Designing a minibinder against a RimI-like enzyme from Blastococcus

A tryptophan in a loop near the target's C-terminus is the landmark of this site, a broad aromatic side chain set among serine, glycine and aspartate residues. The target is a ribosomal protein S18 acetylase RimI-like enzyme from Blastococcus, possibly just one domain of it, and the binder is a helical protein of 76 residues. All the structures and binding effects described here come from prediction, with nothing measured at the bench.

Target sequence: MISPRPARGPDAGVLHALREQRARWMTDAGIRQWRPGEVGVGEVEAQVAAGEWHVLEAGDRLVAGLRLLWSDAVVWGDVPGDAAYVHGLVVDPAHAGAGIGAALLAWAAATAAGAGRSRLRLDCVESNPRLRRYYRDRGFTEVGRRVFDSGWDPVVLLEKGLGKGAAAS

Starting binder: MEEEKREFVEKVKRLYGYLLSRFMSPEQLQEYAERVWEKFVSLGIPLEERSKFIQKEVEKFLKKKYGNRGQAVLFN

Here is the predicted structure of the unmutated complex.
Amino acid sequence: MISPRPARGPDAGVLHALREQRARWMTDAGIRQWRPGEVGVGEVEAQVAAGEWHVLEAGDRLVAGLRLLWSDAVVWGDVPGDAAYVHGLVVDPAHAGAGIGAALLAWAAATAAGAGRSRLRLDCVESNPRLRRYYRDRGFTEVGRRVFDSGWDPVVLLEKGLGKGAAAS
Amino acid sequence: MEEEKREFVEKVKRLYGYLLSRFMSPEQLQEYAERVWEKFVSLGIPLEERSKFIQKEVEKFLKKKYGNRGQAVLFN
Repeated sequence: MISPRPARGPDAGVLHALREQRARWMTDAGIRQWRPGEVGVGEVEAQVAAGEWHVLEAGDRLVAGLRLLWSDAVVWGDVPGDAAYVHGLVVDPAHAGAGIGAALLAWAAATAAGAGRSRLRLDCVESNPRLRRYYRDRGFTEVGRRVFDSGWDPVVLLEKGLGKGAAAS
Repeated sequence: MEEEKREFVEKVKRLYGYLLSRFMSPEQLQEYAERVWEKFVSLGIPLEERSKFIQKEVEKFLKKKYGNRGQAVLFN
């Protein structure tokens, strides 16, 4: 299993550049999710300092990353603490088609299960059927929808079970 | 009322402190949570709806801080 390492402070600039490159690609492809300039390097630095980012290297190059969080109440609300949450999954286009995204999701699932969580969760914009299919193909089920009063784009809520249900008592 | 207020304020910190602490000192977070409680009471919202109310108030705060880009900064 591919095993990313925790990001360190010096990784923030490279992570930011990967996110910006991916946001430009999405914009050029007509995918309404990430746009260039929406996330500053300072915000990535804060996320790294909070321990959210994990990165994968090929040789001495950072080629992918994801954020793994242990709560996501802004999106999911006041729910039981039995899940981990993925955001910011990004893969260098030069490594597209090598299955790195799926491997990082599998790593996140294994990590969450090892920490005693029964679910791995994420969200994506409702208007992106390709990304919804991408996650469905990787074992996620759409379990809800979130509409934001603030006017952010609606998202679908996706969840993958990580093991056995609650033990019988 | 004071017990309900204390529990409400603690819920704000527990659920949203990981994020709000990026913008607020612990004292400021306490003050923010108390203001959210005061608004909750003033609107006459039932106690069982407190979690949904808090979520919406935090969303408003984050939209004010980040505008449309907040979705990208905070989650996908």

That tryptophan is W152. In the starting model, the binder's third helix runs along the target's F148 to W152 loop, while its first helix meets the target's A73, V74 and D78. Its short fourth helix and tail reach the target's E38, E43 and H87. Every mutation is in the binder, and each trial is made on, and compared with, the best design so far, called the incumbent.

Trial 1. K11Q replaces a first-helix lysine that forms a salt bridge with the target's D78. The variant is predicted to bind much more weakly and is dropped. Glutamine still hydrogen bonds to D78, which suggests that the charge is what counts and a neutral donor is a poor substitute.

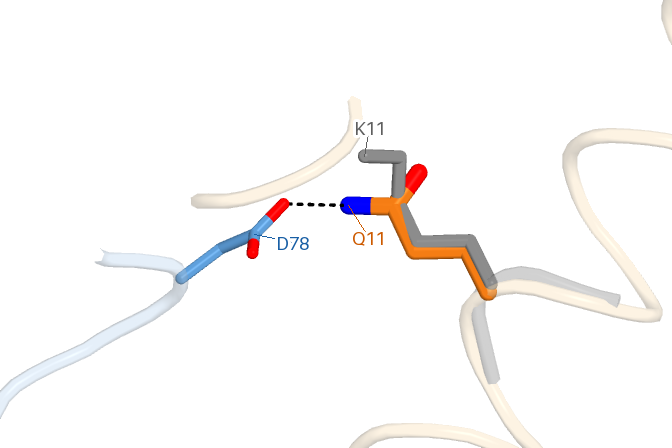
K11Q beside the target's D78, with the old side chain in gray, the new one in orange and target residues in blue. Each close-up shows one of several predicted models, with close polar atoms joined by dashes; the text follows the consensus of the predictions, so the two can differ.

Trial 2. R69K alters a fourth-helix arginine that lies against the target's E38, hydrogen bonds to its backbone and pairs with E43. The mutation is predicted to be neutral, so the incumbent stays. Lysine keeps touching E38 and bonds to the backbone of G37, while the binder's N76 picks up the target's W34. The E43 salt bridge seems dispensable, at least while a positive charge remains near this acidic patch.

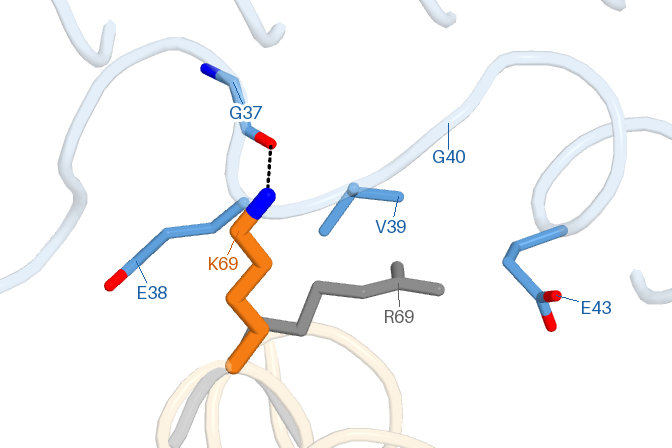
R69K with the target's G37, E38 and E43.

Trial 3. R22P, E59A, K63R and R69E come together. R22, in a binder loop, pairs with the target's E52. On the third helix, E59 pairs with the target's R146, touches F148 and hydrogen bonds to D149 and S150, while K63 contacts S150 and W152. R69 faces the acidic patch. The set is predicted to be severely deleterious and is discarded. The model finds no reliable placement for the binder. Stripping E59's hydrogen bonds and putting a carboxylate beside the target's glutamates are both plausible causes, but they cannot be separated.

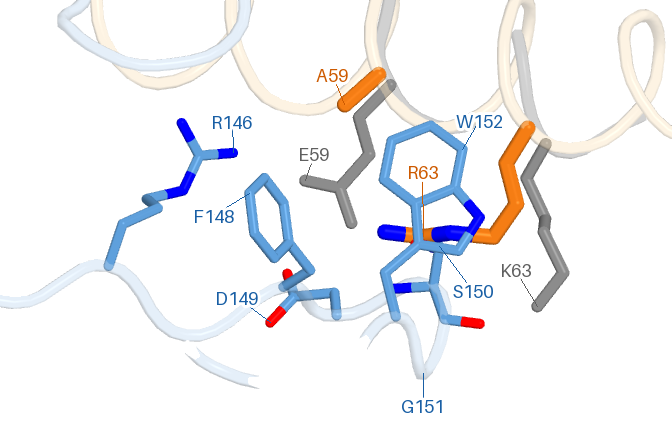
E59A and K63R overlaid on the earlier design's pose, near the target's R146, D149, S150 and W152.

Trial 4. E59M changes the same glutamate, and A72Y enlarges a fourth-helix alanine that touches the target's E38 and bonds through its backbone to R19. The modelled interaction gets far weaker, and neither mutation is kept. Again the binding mode is uncertain. Methionine cannot reproduce a carboxylate's hydrogen bonds, and tyrosine may be too big for the alanine's space.

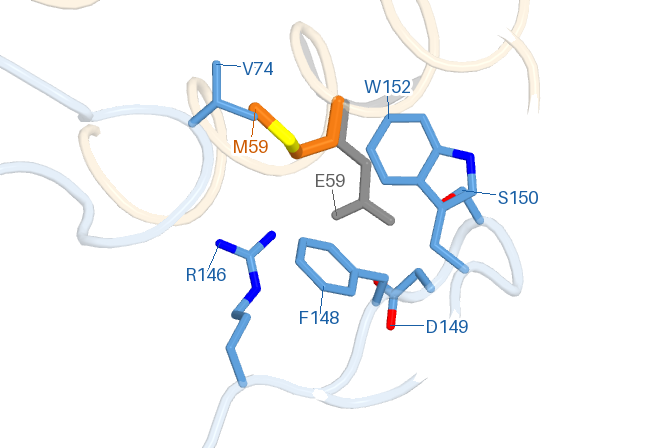
E59M overlaid on the earlier design's pose, near the target's R146, F148, D149 and S150.

Trial 5. This trial combines L15F, L19W, R22E and F75R. The binder's L15 rests on the target's A73 and D78, L19 grazes V74, and R22 pairs with E52. F75, in the tail, sits among the target's V74, V75, H87, F148 and W152. The combination is predicted to destabilize the complex greatly and is set aside. F15 loses A73, W19 reaches D72 and V74, and E22 has no lasting partner. R75 leaves the aromatic side chains for D123 and V155. Giving up that hydrophobic contact is a likely cost, though any of the mutations could contribute.

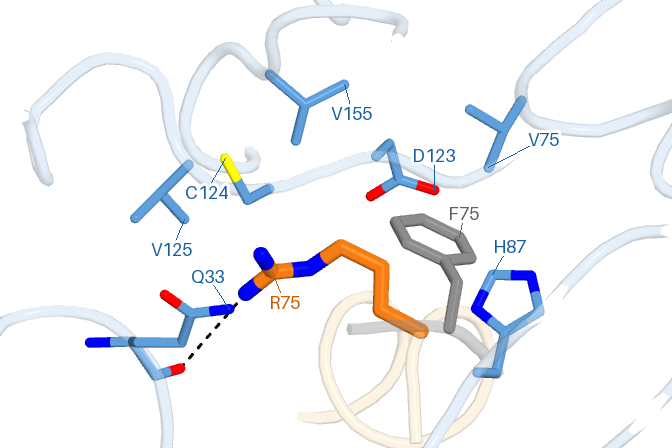
F75R among the target's V75, H87, D123 and V155.

Trial 6. R22T and R69L remove the arginines that pair with the target's E52 and E43, respectively. Predicted binding is much weaker, and the incumbent stands. T22 makes no consistent contact, L69 merely leans on E38, and the binder's K63 loses W152. Since lysine is tolerated at 69, the loss of positive charge facing an acidic surface may be to blame, at either position or both.

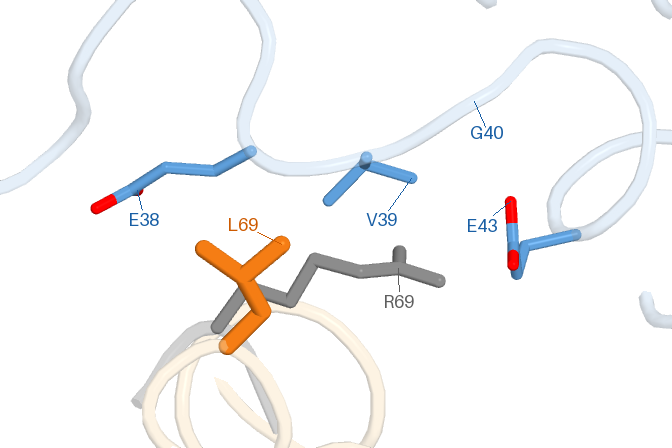
R69L with the target's E38, V39 and E43.

Trial 7. Y16W swaps a first-helix tyrosine that lies on the target's A73 and V74 and hydrogen bonds to the A73 backbone. It is predicted to be strongly deleterious and goes no further. Tryptophan touches the same residues without the hydrogen bond. Nearby, the binder's Q55 loses its bonds to the A73 and V74 backbone and E59 loses F148, although the binder's Y18 and L19 gain contact with V74. The larger ring probably disturbs how the neighbouring side chains fit.

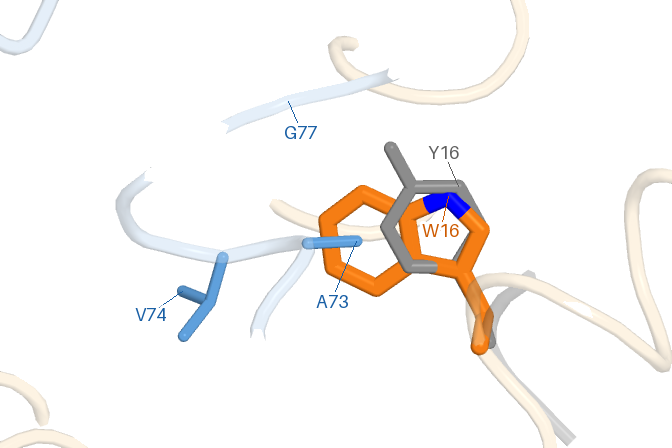
Y16W next to the target's A73, V74 and G77.

Trial 8. K63F and K65Q both fall on the third helix. K63 bonds to the backbone of the target's S150 and touches W152, whereas K65 has no regular partner. The modelled interaction gets stronger, and this variant becomes the incumbent. F63 lies along S150, G151 and W152, the binder's L74 also reaches W152, and R22 loses its salt bridge. Better coverage of the tryptophan is a reasonable explanation, but Q65, although still out of contact, cannot be ruled out.

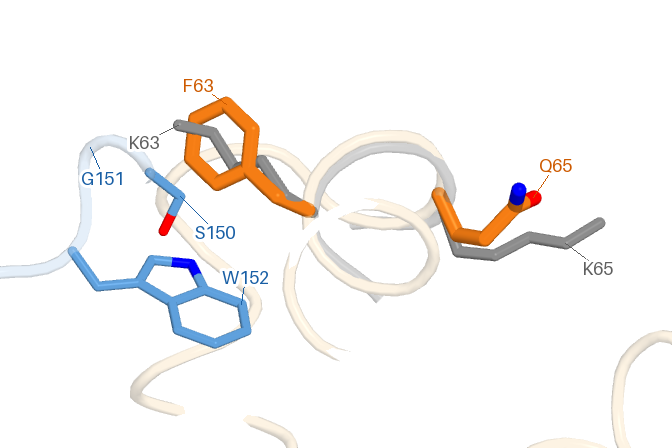
K63F and K65Q, with the target's S150, G151 and W152.

Trial 9. Q55W and Q71L replace two glutamines. Q55, on the third helix, bonds to the backbone of the target's A73 and V74. Q71, on the fourth, touches W152 and D153 and bonds to the D153 backbone. The pair is predicted to bind more weakly and is not retained. W55 keeps its hydrogen bonds and spreads over the target's V75, W76, G77 and R146, while L71 cannot make the D153 bond. The binder's Y16 also loses its bond to A73, and F75 loses H87. The added surface apparently fails to repay those losses.

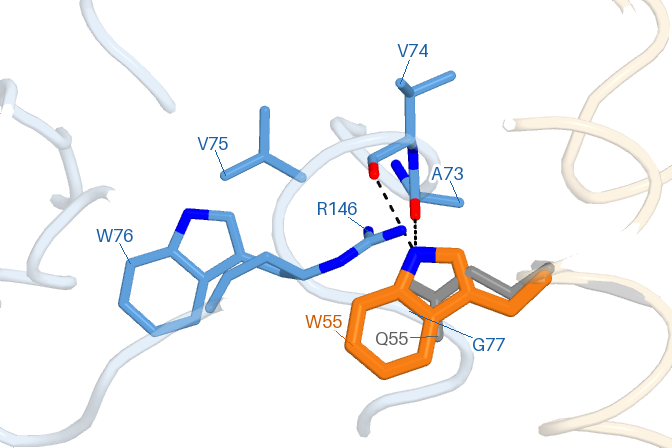
Q55W with the target's A73 to G77 segment and R146.

Trial 10. F75M changes the tail phenylalanine that contacts the target's V74, V75, H87, F148 and W152. This mutation is predicted to be beneficial and is carried forward. Methionine touches only F148 and W152, but the binder's L74 now meets the target's V74, and N76 hydrogen bonds to G88 and D123. The binder's V73 gives up a backbone bond to Q47. A slimmer, flexible hydrophobic side chain may let the tail settle while staying against the aromatic pair.

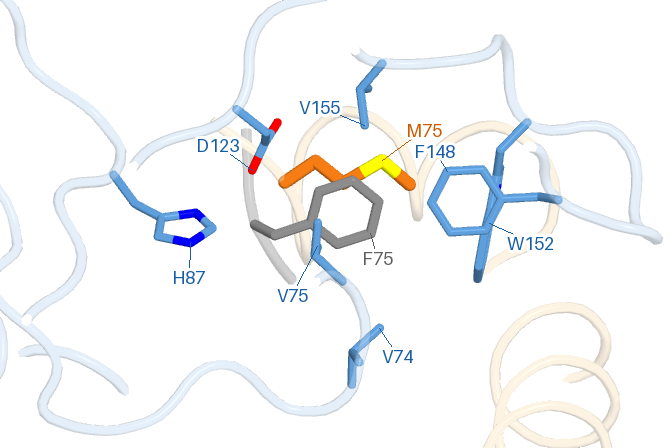
F75M among the target's V74, H87, F148 and W152.

Trial 11. L19I, K52E, Q55R and F63K are tested together. L19 brushes the target's V74, K52 has no stable partner, Q55 bonds to the A73 backbone and touches R146, and F63 covers S150 to W152. The variant is predicted to bind more tightly and takes over as incumbent. I19 remains peripheral, K63 recovers its S150 bond, and the binder's Y18 gains the target's S71, D72 and A73. R55 lies against R146 despite their like charges, perhaps eased by the binder's new E52 nearby, and E59 loses its salt bridge to R146. These contacts offer no clear explanation, and no single mutation can take the credit.

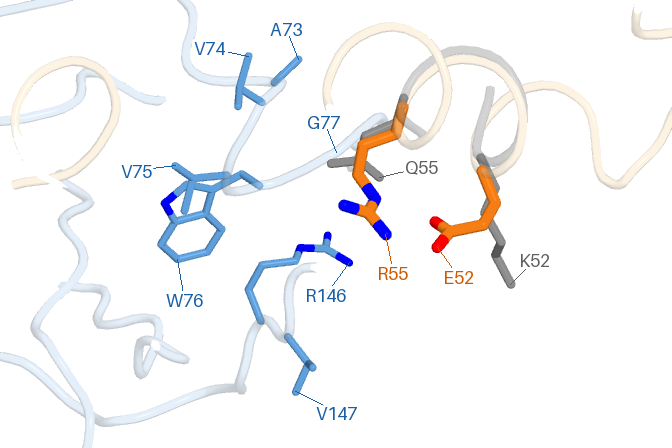
Q55R and K52E near the target's A73, V74 and R146.

Trial 12. K63S shortens the restored lysine, which contacts the target's S150 and W152. Predicted binding is essentially unchanged, and the incumbent keeps K63. Serine still touches W152 without the S150 bond, and the binder's M75 gains a backbone bond to H87. Position 63 looks permissive, since lysine, phenylalanine and serine all reach the tryptophan.

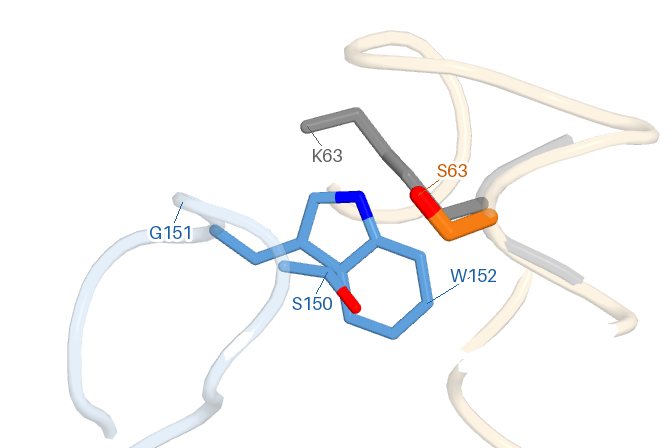
K63S with the target's S150, G151 and W152.

Trial 13. The mutations are E52R, N68K, V73L and M75F. The binder's E52 and N68 only skim the target's R146 and W152, respectively, V73 rests on E43, and M75 meets F148 and W152. Together they are predicted to destabilize the complex substantially, and all are discarded. R52 loses contact, K68 stays marginal, L73 adds V39, F75 spreads to V75, D123 and V155, and the binder's Y66 loses E43. Reversing trial 10 probably costs something, as may another positive charge near the binder's R55 and the target's R146.

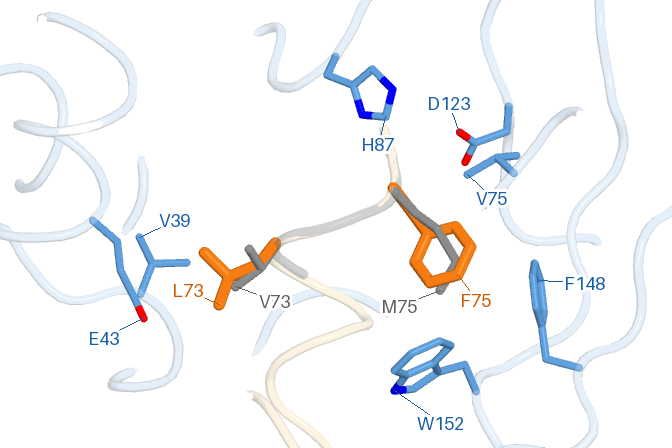
M75F and V73L with the target's V39, E43, F148 and W152.

Trial 14. E59D takes one methylene from the glutamate that now touches the target's F148, S150 and W152 and hydrogen bonds to the D149 and S150 backbone and the S150 side chain. The modelled interaction gets weaker, so E59 stays. Aspartate forms a salt bridge with R146 but loses the loop, and the binder's N76 lets go of H87 and G88. With the charge preserved, the likely problem is reach.

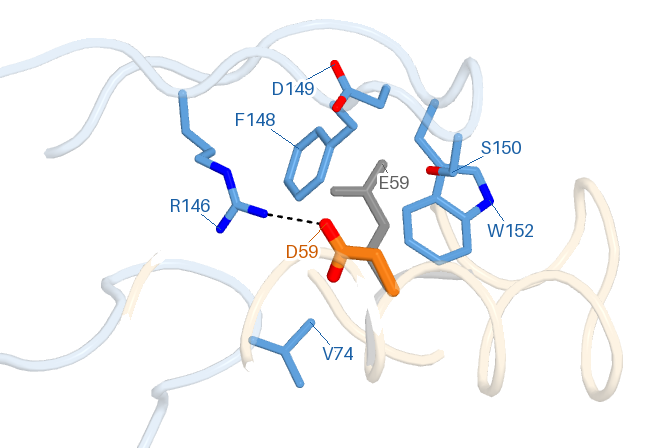
E59D with the target's R146, F148, D149 and S150.

Trial 15. N68F puts a ring on the fourth helix, where asparagine just brushes the target's W152. The predicted effect is neutral, and the mutation is not adopted. Phenylalanine engages the tryptophan no better, suggesting that this position is poorly placed to use it. The binder's N76 again loses H87 and G88, here with little consequence, which points to the lost loop contacts as the cost in trial 14.

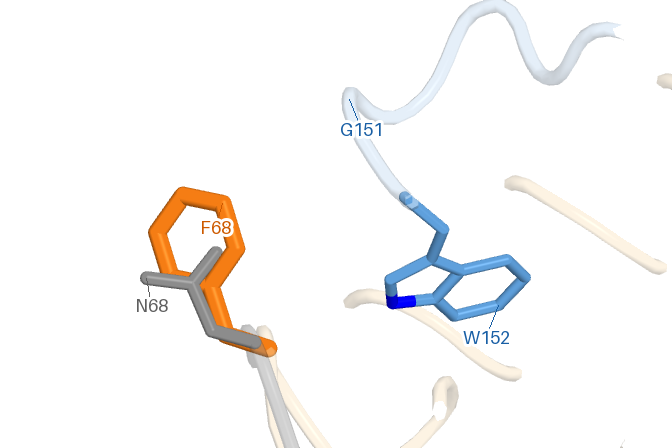
N68F beside the target's G151 and W152.

Trial 16. E59G, K63H, G70E and A72K span the third and fourth helices. E59 and K63 hold the target's loop around S150, G70 sits at the edge of W152, and A72 touches E38. The variant is predicted to bind far more weakly and is dropped. No trustworthy complex emerges. Glycine removes E59's hydrogen bonds and tends to loosen a helix, while the larger side chains at 70 and 72 may crowd the interface.

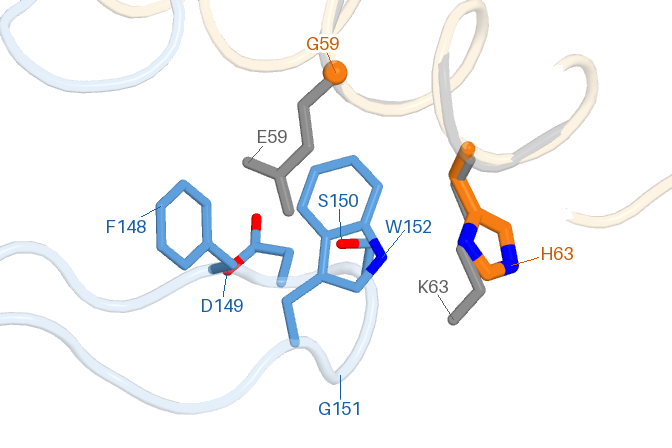
E59G and K63H overlaid on the earlier design's pose, along the target's F148 to W152 loop.

Trial 17. Y16E, K56Q, E59K and L62M arrive together. Y16 lies on the target's A73 and V74, K56 pairs with D149, E59 bonds to the loop, and L62 touches V74. They are predicted to be highly deleterious, leaving the incumbent in place. The model cannot position this binder with confidence. A carboxylate against nonpolar residues, a lost salt bridge and a reversed charge at 59 could each contribute.

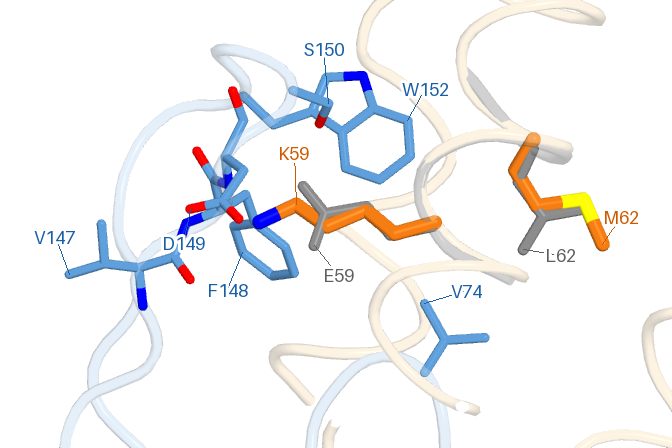
E59K and L62M overlaid on the earlier design's pose, near the target's V74, F148, D149 and S150.

The best design is the trial 11 variant, which differs from the start by L19I, K52E, Q55R, K65Q and F75M. It is predicted to bind much more tightly than the starting binder, with a confidently modelled interface.

Final binder: MEEEKREFVEKVKRLYGYILSRFMSPEQLQEYAERVWEKFVSLGIPLEERSEFIRKEVEKFLKKQYGNRGQAVLMN

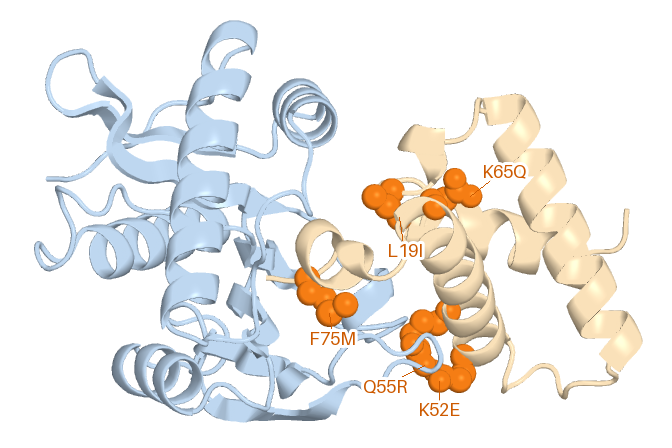
The final complex, with the target in pale blue, the binder in pale orange and side chains that differ from the start as orange spheres.

Against this target, the predictions favor a lysine at binder position 11 to pair with the target's D78, and a glutamate at 59, long enough to hydrogen bond with the D149 and S150 loop. They favor tyrosine over tryptophan at 16, against the target's A73 and V74, and methionine over phenylalanine at 75, against F148 and W152. Arginine or lysine suits position 69, beside the target's E38, while 63 and 68 tolerate quite different side chains. The changes to avoid are neutralizing 11, shortening 59 and enlarging 16. Charge at 75, bulk at 72 and loss of the positive charge at 69 also look unfavorable, although each is seen only alongside other mutations.